# Designing an antibody Fv against a Rhizobium DUF1344 protein

The target is a DUF1344 domain-containing protein from Rhizobium: MITAAMLVLAPISAASAAQTSGTITAISKNADTITLSDGKTYSLPEGIEDTKLRVGDKVKLTYADKGGKAVISHVIPQK

The starting Fv has these VH and VL chains: VH: QVQLVETGGGLVQPGGSLRLSCEASEITISKYDMTWVRQAPGKGLEWVSLITRDGTTYLSDSLKGRFTVSRDNSKNTMNLEMNSLRAGDTAVYYCARLSFLGPGLIDVWGQGTTVTVSS VL: AIQLTQSPSSLSASVGDRVTITCQATHDILTPLNWYQQKPGKAPKLLIYDADNLHTGVPSRFSGSGFGTTFTFTISSLQPEDIATYFCHQSLENPQIFGPGTKVEIK

Here is the predicted structure of the unmutated complex.
Amino acid sequence: MITAAMLVLAPISAASAAQTSGTITAISKNADTITLSDGKTYSLPEGIEDTKLRVGDKVKLTYADKGGKAVISHVIPQK
Amino acid sequence: QVQLVETGGGLVQPGGSLRLSCEASEITISKYDMTWVRQAPGKGLEWVSLITRDGTTYLSDSLKGRFTVSRDNSKNTMNLEMNSLRAGDTAVYYCARLSFLGPGLIDVWGQGTTVTVSS
Amino acid sequence: AIQLTQSPSSLSASVGDRVTITCQATHDILTPLNWYQQKPGKAPKLLIYDADNLHTGVPSRFSGSGFGTTFTFTISSLQPEDIATYFCHQSLENPQIFGPGTKVEIK
């Protein structure tokens, strides 16, 4: 379980969000998941339509483990 | 075009209560995390609260016990209930949508509704 | 909580000038530092996110840079429509904090 906080919070915070960076190597046909260059697959939330993801994009992801899946909360473009 | 419209502002006496509503158009609010930000006259921006799409709430520490953020996805609204109002709560209150492009990142702002707390 | 300062608090420049605003944080915030423009009587508008990403539709004369505790916002060639107050914003952690703002005027 990843317990690292994405936010630096007061001592009692237990954020279960994690961060990773990589290049998108695959996007599922229904845009439900993306796979990064680390070989891991992450689930896209509904409503991600306000970002345009493409294979080859360099991104930083924030995600949390929900129901055994790594569910993305944010996708941040990298240069 | 995406729009957020705040209502419920007005003049209120100290100790009073108001309920602000934020209605979204051209987006389904249940897909987004939402936030309230306020701005006192002639002052900067102050974060008030955040509600995630799954209903988790965060509130500025100085406002806990007085303010409550909620959402009503069936009405496509976010609400801010404000109790025990003080002169220091006088501000324009903005509702705002958070972007997937970054944590806490605001990409759509409402036009604001004015709350005046005066004796 | 993380505090932000901005310098200068105000500035006056000519059309075409390069304008630079600095935001300082009391704690390392890595990169979630965002910049907003607020014109008089209007709601803020997102310009730059995560230190150096230009938001869609924002003119290329706007840019940002920085990491950690020091961040810079630049208008490469000031235009009349850039009269506004500019705010930095840390979104690494709650409570989120906005800088006090920098008012930009035309000479």

Numbering runs sequentially along each chain. Every structure and binding effect here is predicted, not measured.

The site centres on the target's stretch from Ser73 to Lys79. In CDR-H3, VH Phe100 packs against target Ile48 and makes a backbone hydrogen bond with Val75, while VH Leu101 and Pro103 rest on target Pro77 and His74. VL Thr31 and Asp50 engage target Lys60. Each mutant is built on the current lead, the best design so far, and compared with it.

## VH phenylalanine 100 to glycine, VH glycine 102 to valine, VL glutamine 96 to serine

What do these substitutions do to the complex? They are predicted to weaken it, and no reliable binding mode emerges. Glycine removes the ring that covers target Ile48, while valine adds bulk near target His74 and Ile76. Either could hurt. VL Gln96 has no stable contact to lose.

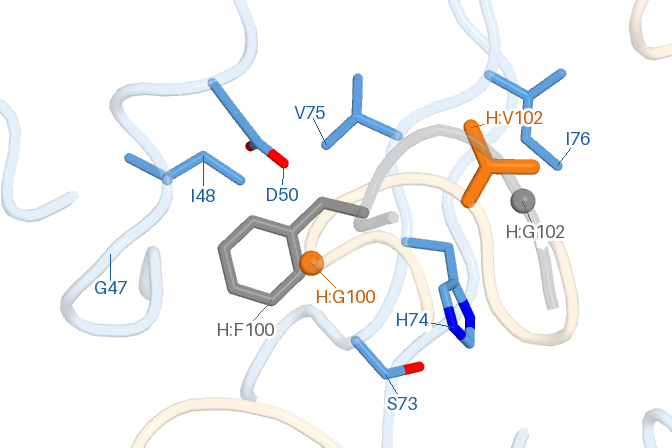
VH phenylalanine 100 to glycine and glycine 102 to valine are overlaid near target Ile48, His74 and Val75, with old side chains gray, new ones orange and target residues blue. Only one of the repeated predictions is pictured each time, with dashes for its possible hydrogen bonds; the text counts only contacts that most of the models share.

## VL threonine 31 to phenylalanine, glutamate 93 to leucine, asparagine 94 to tyrosine

Is this mutant affinity-enhancing, affinity-reducing or neutral? It is predicted to reduce affinity, and its placement is uncertain. Phenylalanine cannot keep VL Thr31's hydrogen bond to target Lys60. More hydrophobic groups near target Leu7 and Val8 evidently do not compensate.

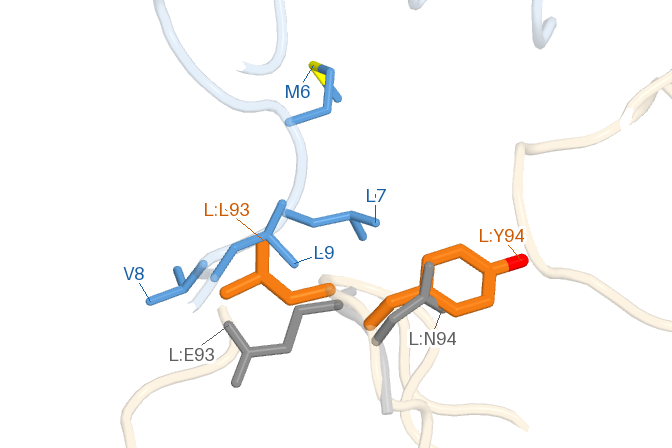
VL glutamate 93 to leucine and asparagine 94 to tyrosine are overlaid near target Leu7 and Val8.

## VH tyrosine 32 to serine, VH aspartate 54 to asparagine, VL threonine 31 to glutamate

Would this mutant lose grip on the target? Yes, its predicted grip loosens, with no dependable model of the complex. The original VH residues only graze target Asp50 and Lys66, and glutamate could in principle pair with target Lys60, so the contacts offer no clear explanation.

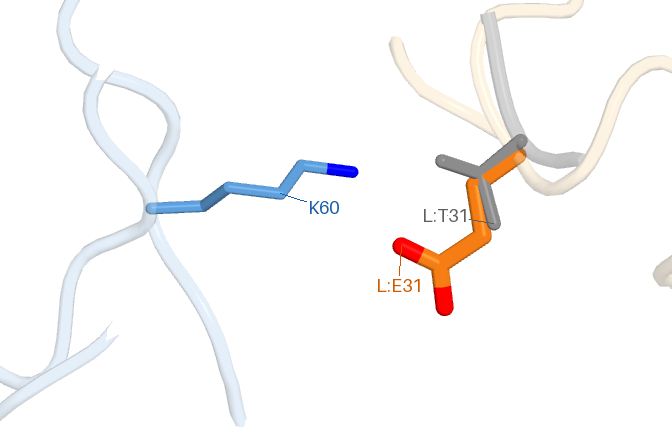
VL threonine 31 to glutamate is overlaid near target Lys60.

## VH arginine 53 to tryptophan

What does this substitution do to binding? It weakens predicted binding and leaves the docking unresolved. Arginine in CDR-H2 lies lightly against target Pro45, Glu46 and Ser73. A flexible, positive side chain may suit that acidic edge better than a rigid ring.

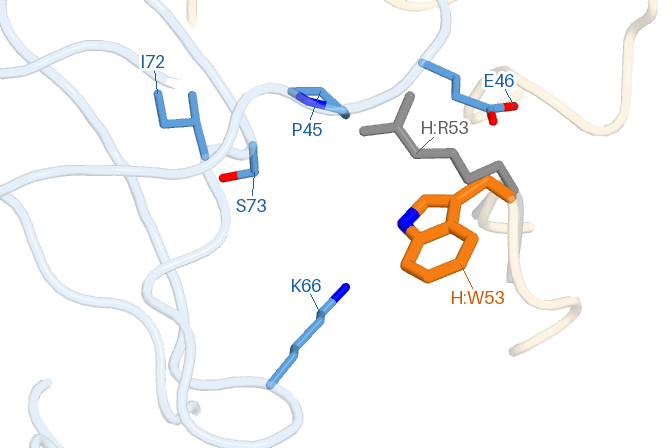
VH arginine 53 to tryptophan is overlaid near target Pro45, Glu46 and Ser73.

## VH arginine 53 to threonine, leucine 101 to tyrosine, glycine 102 to leucine

Does affinity rise, fall or hold? It is predicted to fall, without a trustworthy placement. The mutant gives up the arginine, replaces the leucine resting on target Pro77 and may crowd target His74 and Ile76. These effects cannot be separated.

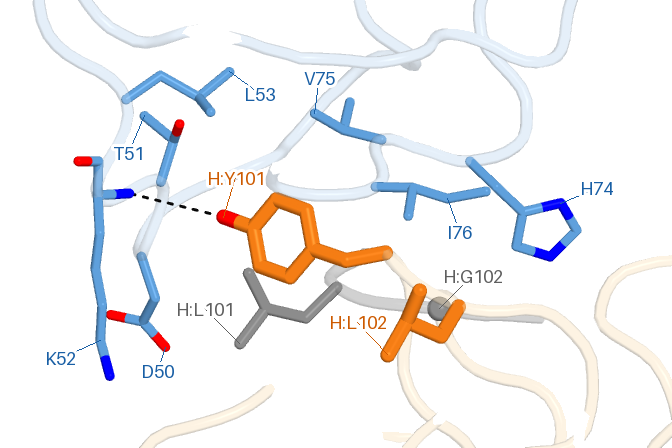
VH leucine 101 to tyrosine and glycine 102 to leucine appear with target His74, Val75 and Ile76.

## VH glycine 102 to asparagine, VL aspartate 52 to tryptophan, VL glutamate 93 to phenylalanine

Would the grip loosen? Yes, it is predicted to, and the binding mode is unclear. VL Asp52 has a backbone hydrogen bond with target Lys79, and VL Glu93 lies against target Val8. Large rings may disturb both, and VH position 102 again acquires a side chain.

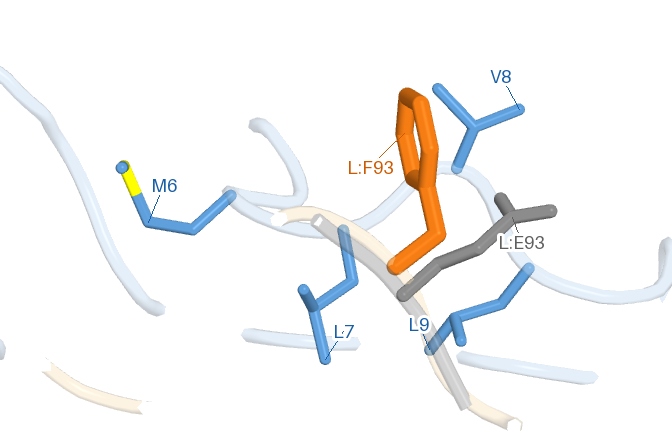
VL glutamate 93 to phenylalanine is overlaid near target Val8.

## VH serine 99 to alanine

What does removing this hydroxyl do to the strength of the complex? Nothing notable is predicted, although the Fv docks differently. Serine only brushes target His74 and alanine makes no lasting contact, so the hydroxyl seems to contribute little. The starting design remains the current lead.

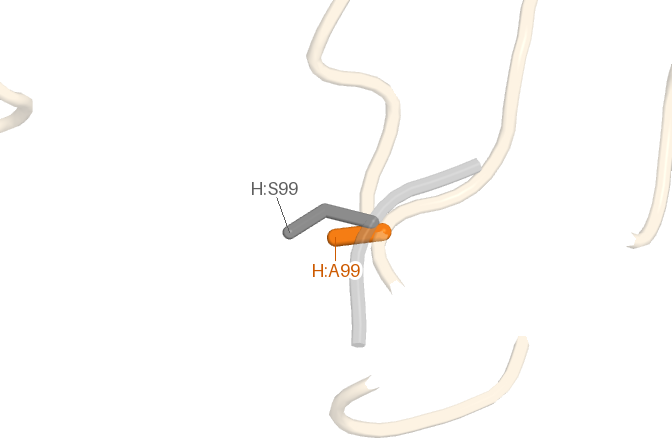
VH serine 99 to alanine is shown with the old binder overlaid on the new pose.

## VH lysine 31 to histidine, VH phenylalanine 100 to isoleucine, VL proline 32 to tyrosine

How does this mutant rate for affinity? It is predicted to be strongly affinity-enhancing and becomes the current lead, with all its substitutions carried forward.

VH Ile100 keeps the backbone bond to target Val75 and packs against Pro45, Ile48 and Val75, suggesting that a branched aliphatic group fits this hydrophobic patch. VH His31 touches target Glu46 as well as Gly47. VL Tyr32 hydrogen-bonds to target Gln19 and Lys60, where proline made no stable contact.

As the Fv shifts, VH Tyr32 meets target Ile48, while VL Thr31 and Asp50 lose their bonds to Lys60. No single substitution can claim the gain.

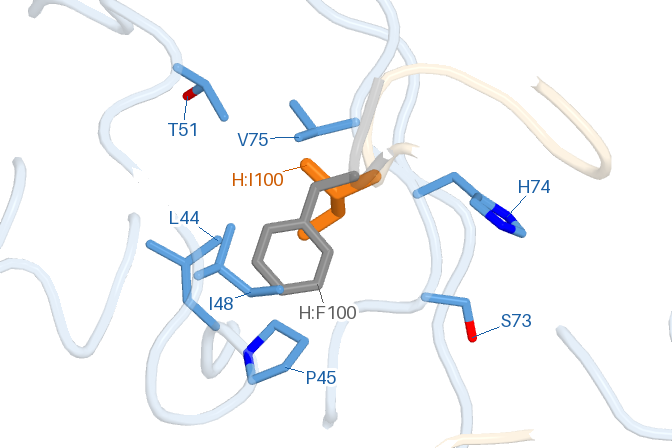
VH phenylalanine 100 to isoleucine appears with target Pro45, Ile48 and Val75.

## VH histidine 31 to leucine, VH serine 99 to glycine, VL asparagine 53 to tyrosine

Would this mutant lose its hold? Yes, the predicted loss is large, and no convincing complex forms. It replaces the histidine on target Glu46 and Gly47 and the asparagine bonded to target Pro77's backbone. Both spots may prefer compact polar groups, and glycine may also slacken CDR-H3.

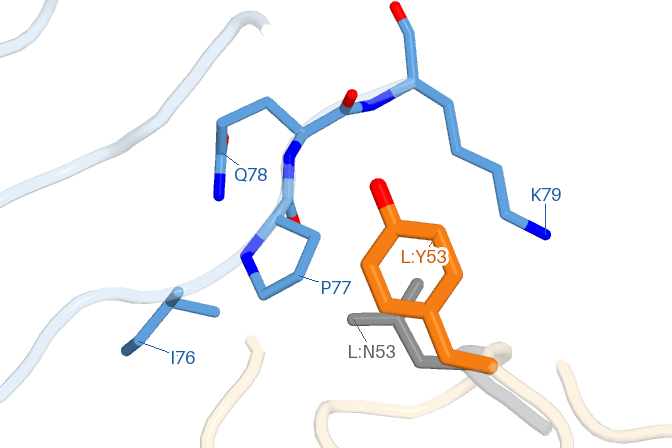
VL asparagine 53 to tyrosine is overlaid near target Pro77 and Gln78.

## VH arginine 53 to isoleucine, isoleucine 100 to leucine, proline 103 to valine

What happens to the strength of the complex? It is predicted to drop sharply, with the docking left in doubt. The original residues all pack against the target: Arg53 on Pro45, Ile100 on the hydrophobic patch and Pro103 on His74. The replacements are hydrophobic, so shape, charge or loop rigidity may be what is missing.

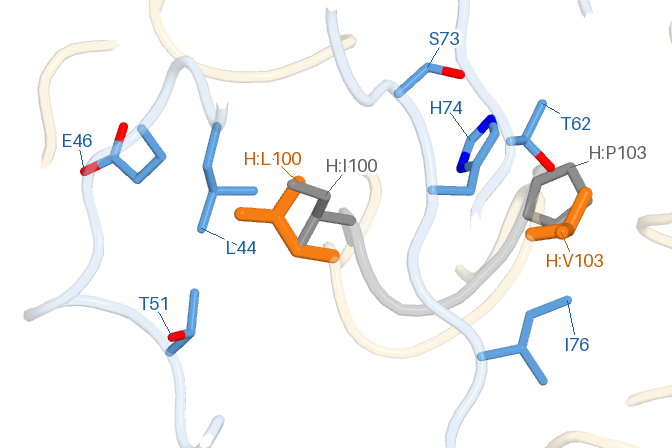
VH isoleucine 100 to leucine and proline 103 to valine appear with target Leu44, His74 and Ile76.

## VH aspartate 33 to glutamate, VH leucine 98 to asparagine, VL leucine 92 to isoleucine

Is affinity enhanced, reduced or unchanged? It is predicted to be enhanced, and this mutant becomes the current lead. The longer VH Glu33 just reaches target His74, while the other positions make no stable target contact before or after. VH Leu101 gains packing on target Val75, and VL Tyr32 loses its bond to target Lys60. The benefit may come indirectly, through loop shape.

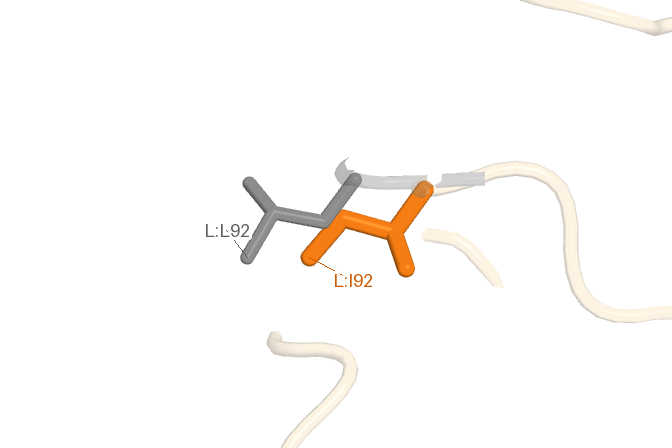
VL leucine 92 to isoleucine is shown, with no target residue close enough to draw.

## VH tyrosine 32 to histidine

Would the grip loosen? No, it is predicted to tighten, making this the current lead. Tyrosine packs on target Ile48, whereas histidine only skims Gly47 and Ile48. Reduced contact does not explain the gain, though the smaller ring may fit this loop more comfortably.

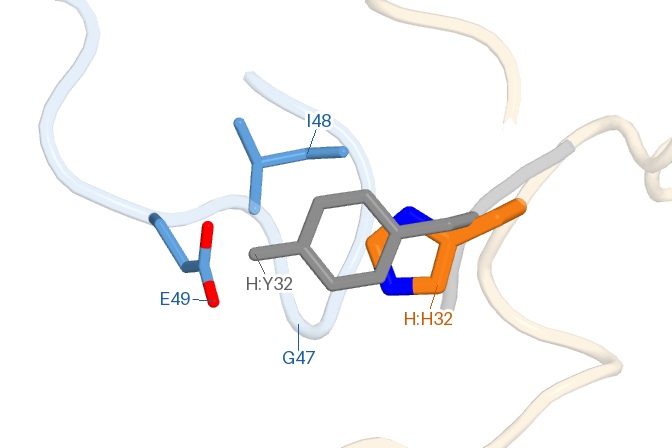
VH tyrosine 32 to histidine appears with target Gly47, Ile48 and Glu49.

## VH glycine 102 to tyrosine

What does this substitution do to the complex? It is predicted to weaken it greatly, leaving no credible binding mode. Glycine sits close to target His74 and Ile76. Together with the earlier valine, leucine and asparagine mutants, this suggests little room for a side chain, or a turn that needs glycine.

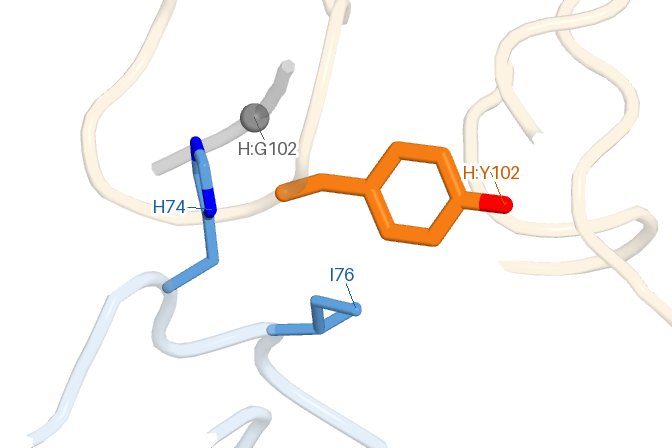
VH glycine 102 to tyrosine appears with target His74 and Ile76.

## VH proline 103 to isoleucine, VL serine 91 to glycine, VL glutamate 93 to histidine

Which way does affinity move? Far down, in the prediction. VH Ile103 keeps target His74 but trades Ile12 for Ile76, and both VL positions lose their light touch on Ile12. VL Asp50 releases target Ile76 and Gln78, and VL Asp52 stops packing on target Lys79. New packing elsewhere apparently cannot make up for these losses.

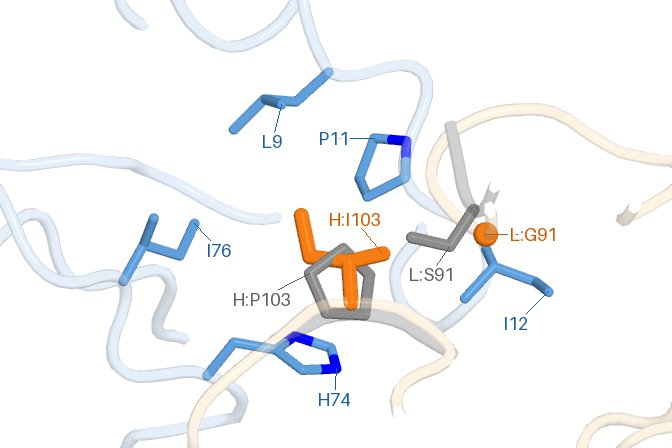
VH proline 103 to isoleucine and VL serine 91 to glycine appear with target Ile12, His74 and Ile76.

## VH arginine 97 to glutamine, VL threonine 31 to serine, VL asparagine 94 to serine

Would this mutant hold on less tightly? Yes, a looser grip is predicted. Neutral glutamine loses VH Arg97's salt bridge with target Glu49. VL Ser94 loses asparagine's packing and backbone-directed hydrogen bond at target Ile12. The Fv shifts, and VL Asp50's bond to target Gln78 also goes. VL position 31 grazes target Lys60 either way, so it is a less likely cause.

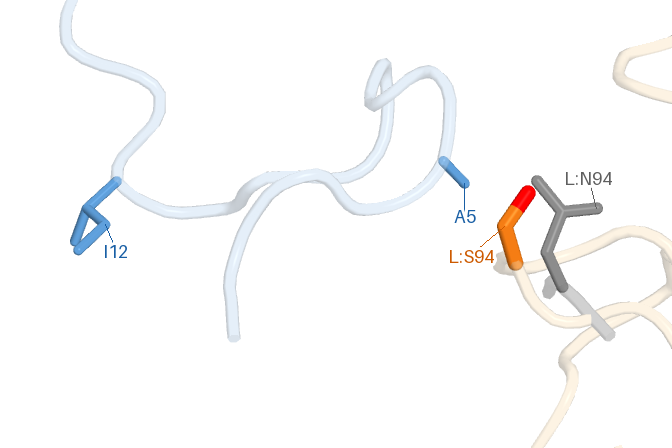
VL asparagine 94 to serine appears with target Ala5 and Ile12.

## VH glycine 104 to serine, VL asparagine 53 to arginine, VL serine 91 to asparagine

What do these substitutions do to binding? They greatly weaken predicted binding. VL Arg53 packs on target Pro77 and Lys79 and bonds to the backbone of Gln78 instead of Pro77, but puts positive charge beside a lysine. VH Ser104 brushes target Ile12 and His74, while VL Asn91 loses touch with Ile12. Contacts from VH Leu101 to target Val75 and from VL Asp50 to target Gln78 disappear, suggesting a poorer overall fit.

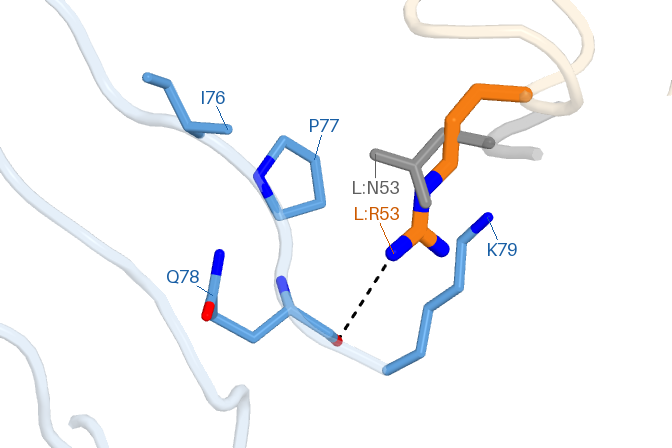
VL asparagine 53 to arginine appears with target Pro77, Gln78 and Lys79.

## VH histidine 31 to lysine, VH histidine 32 to tyrosine, VL asparagine 94 to proline

Is this mutant affinity-enhancing, affinity-reducing or neutral? It is predicted to be strongly affinity-reducing. VH Lys31 forms a salt bridge with target Glu46 and VH Tyr32 packs on target Gly47, but VL Pro94 loses the hold on target Ile12. The Fv shifts, separating VH Arg97 from target Glu49 and VH Leu101 from target Val75. These losses probably outweigh the new charge pair.

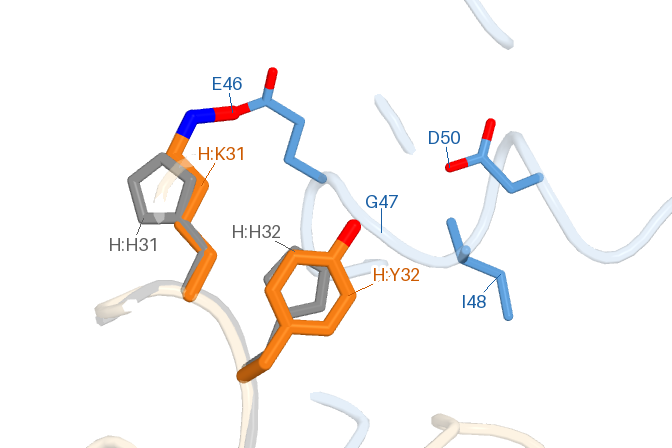
VH histidine 31 to lysine and histidine 32 to tyrosine appear with target Glu46, Gly47 and Ile48.

## What this target wants from a binder

The best design carries VH His31, His32, Glu33, Asn98 and Ile100, with VL Tyr32 and Ile92. Its interface is confidently modelled, and it is predicted to bind far better than the start: VH: QVQLVETGGGLVQPGGSLRLSCEASEITISHHEMTWVRQAPGKGLEWVSLITRDGTTYLSDSLKGRFTVSRDNSKNTMNLEMNSLRAGDTAVYYCARNSILGPGLIDVWGQGTTVTVSS VL: AIQLTQSPSSLSASVGDRVTITCQATHDILTYLNWYQQKPGKAPKLLIYDADNLHTGVPSRFSGSGFGTTFTFTISSLQPEDIATYFCHQSIENPQIFGPGTKVEIK

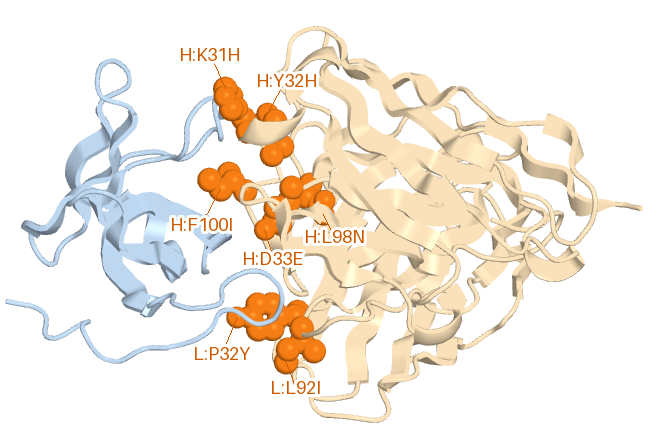
The final complex shows the target in pale blue, the binder in pale orange and the changed side chains as orange spheres.

At the centre, the predictions favor a closely fitted, hydrophobic CDR-H3. VH Ile100 covers target Pro45, Ile48, Ile72 and Val75 and bonds to Val75's backbone. VH Leu101 adds packing on Val75, Gly102 stays small, and Pro103 rests on target Ile12 and His74.

Around it, they favor histidines at VH 31 and 32 by the target's Glu46 to Ile48 loop, with VH Arg53 on target Pro45 and VH Arg97 paired with target Glu49. VL supplies mostly polar partners: Asp50 for target Gln78, Asp52 for Lys79, Asn53 and Asn94 for the backbones of Pro77 and Ile12, and Tyr32 for Lys60, a bond that is present again in the final model. VL Tyr49 also packs on target Pro77.

The predictions argue against bulk at VH 102, tryptophan at VH 53, and new contacts made at the expense of this network. Most other preferences rest on combined substitutions and are less certain.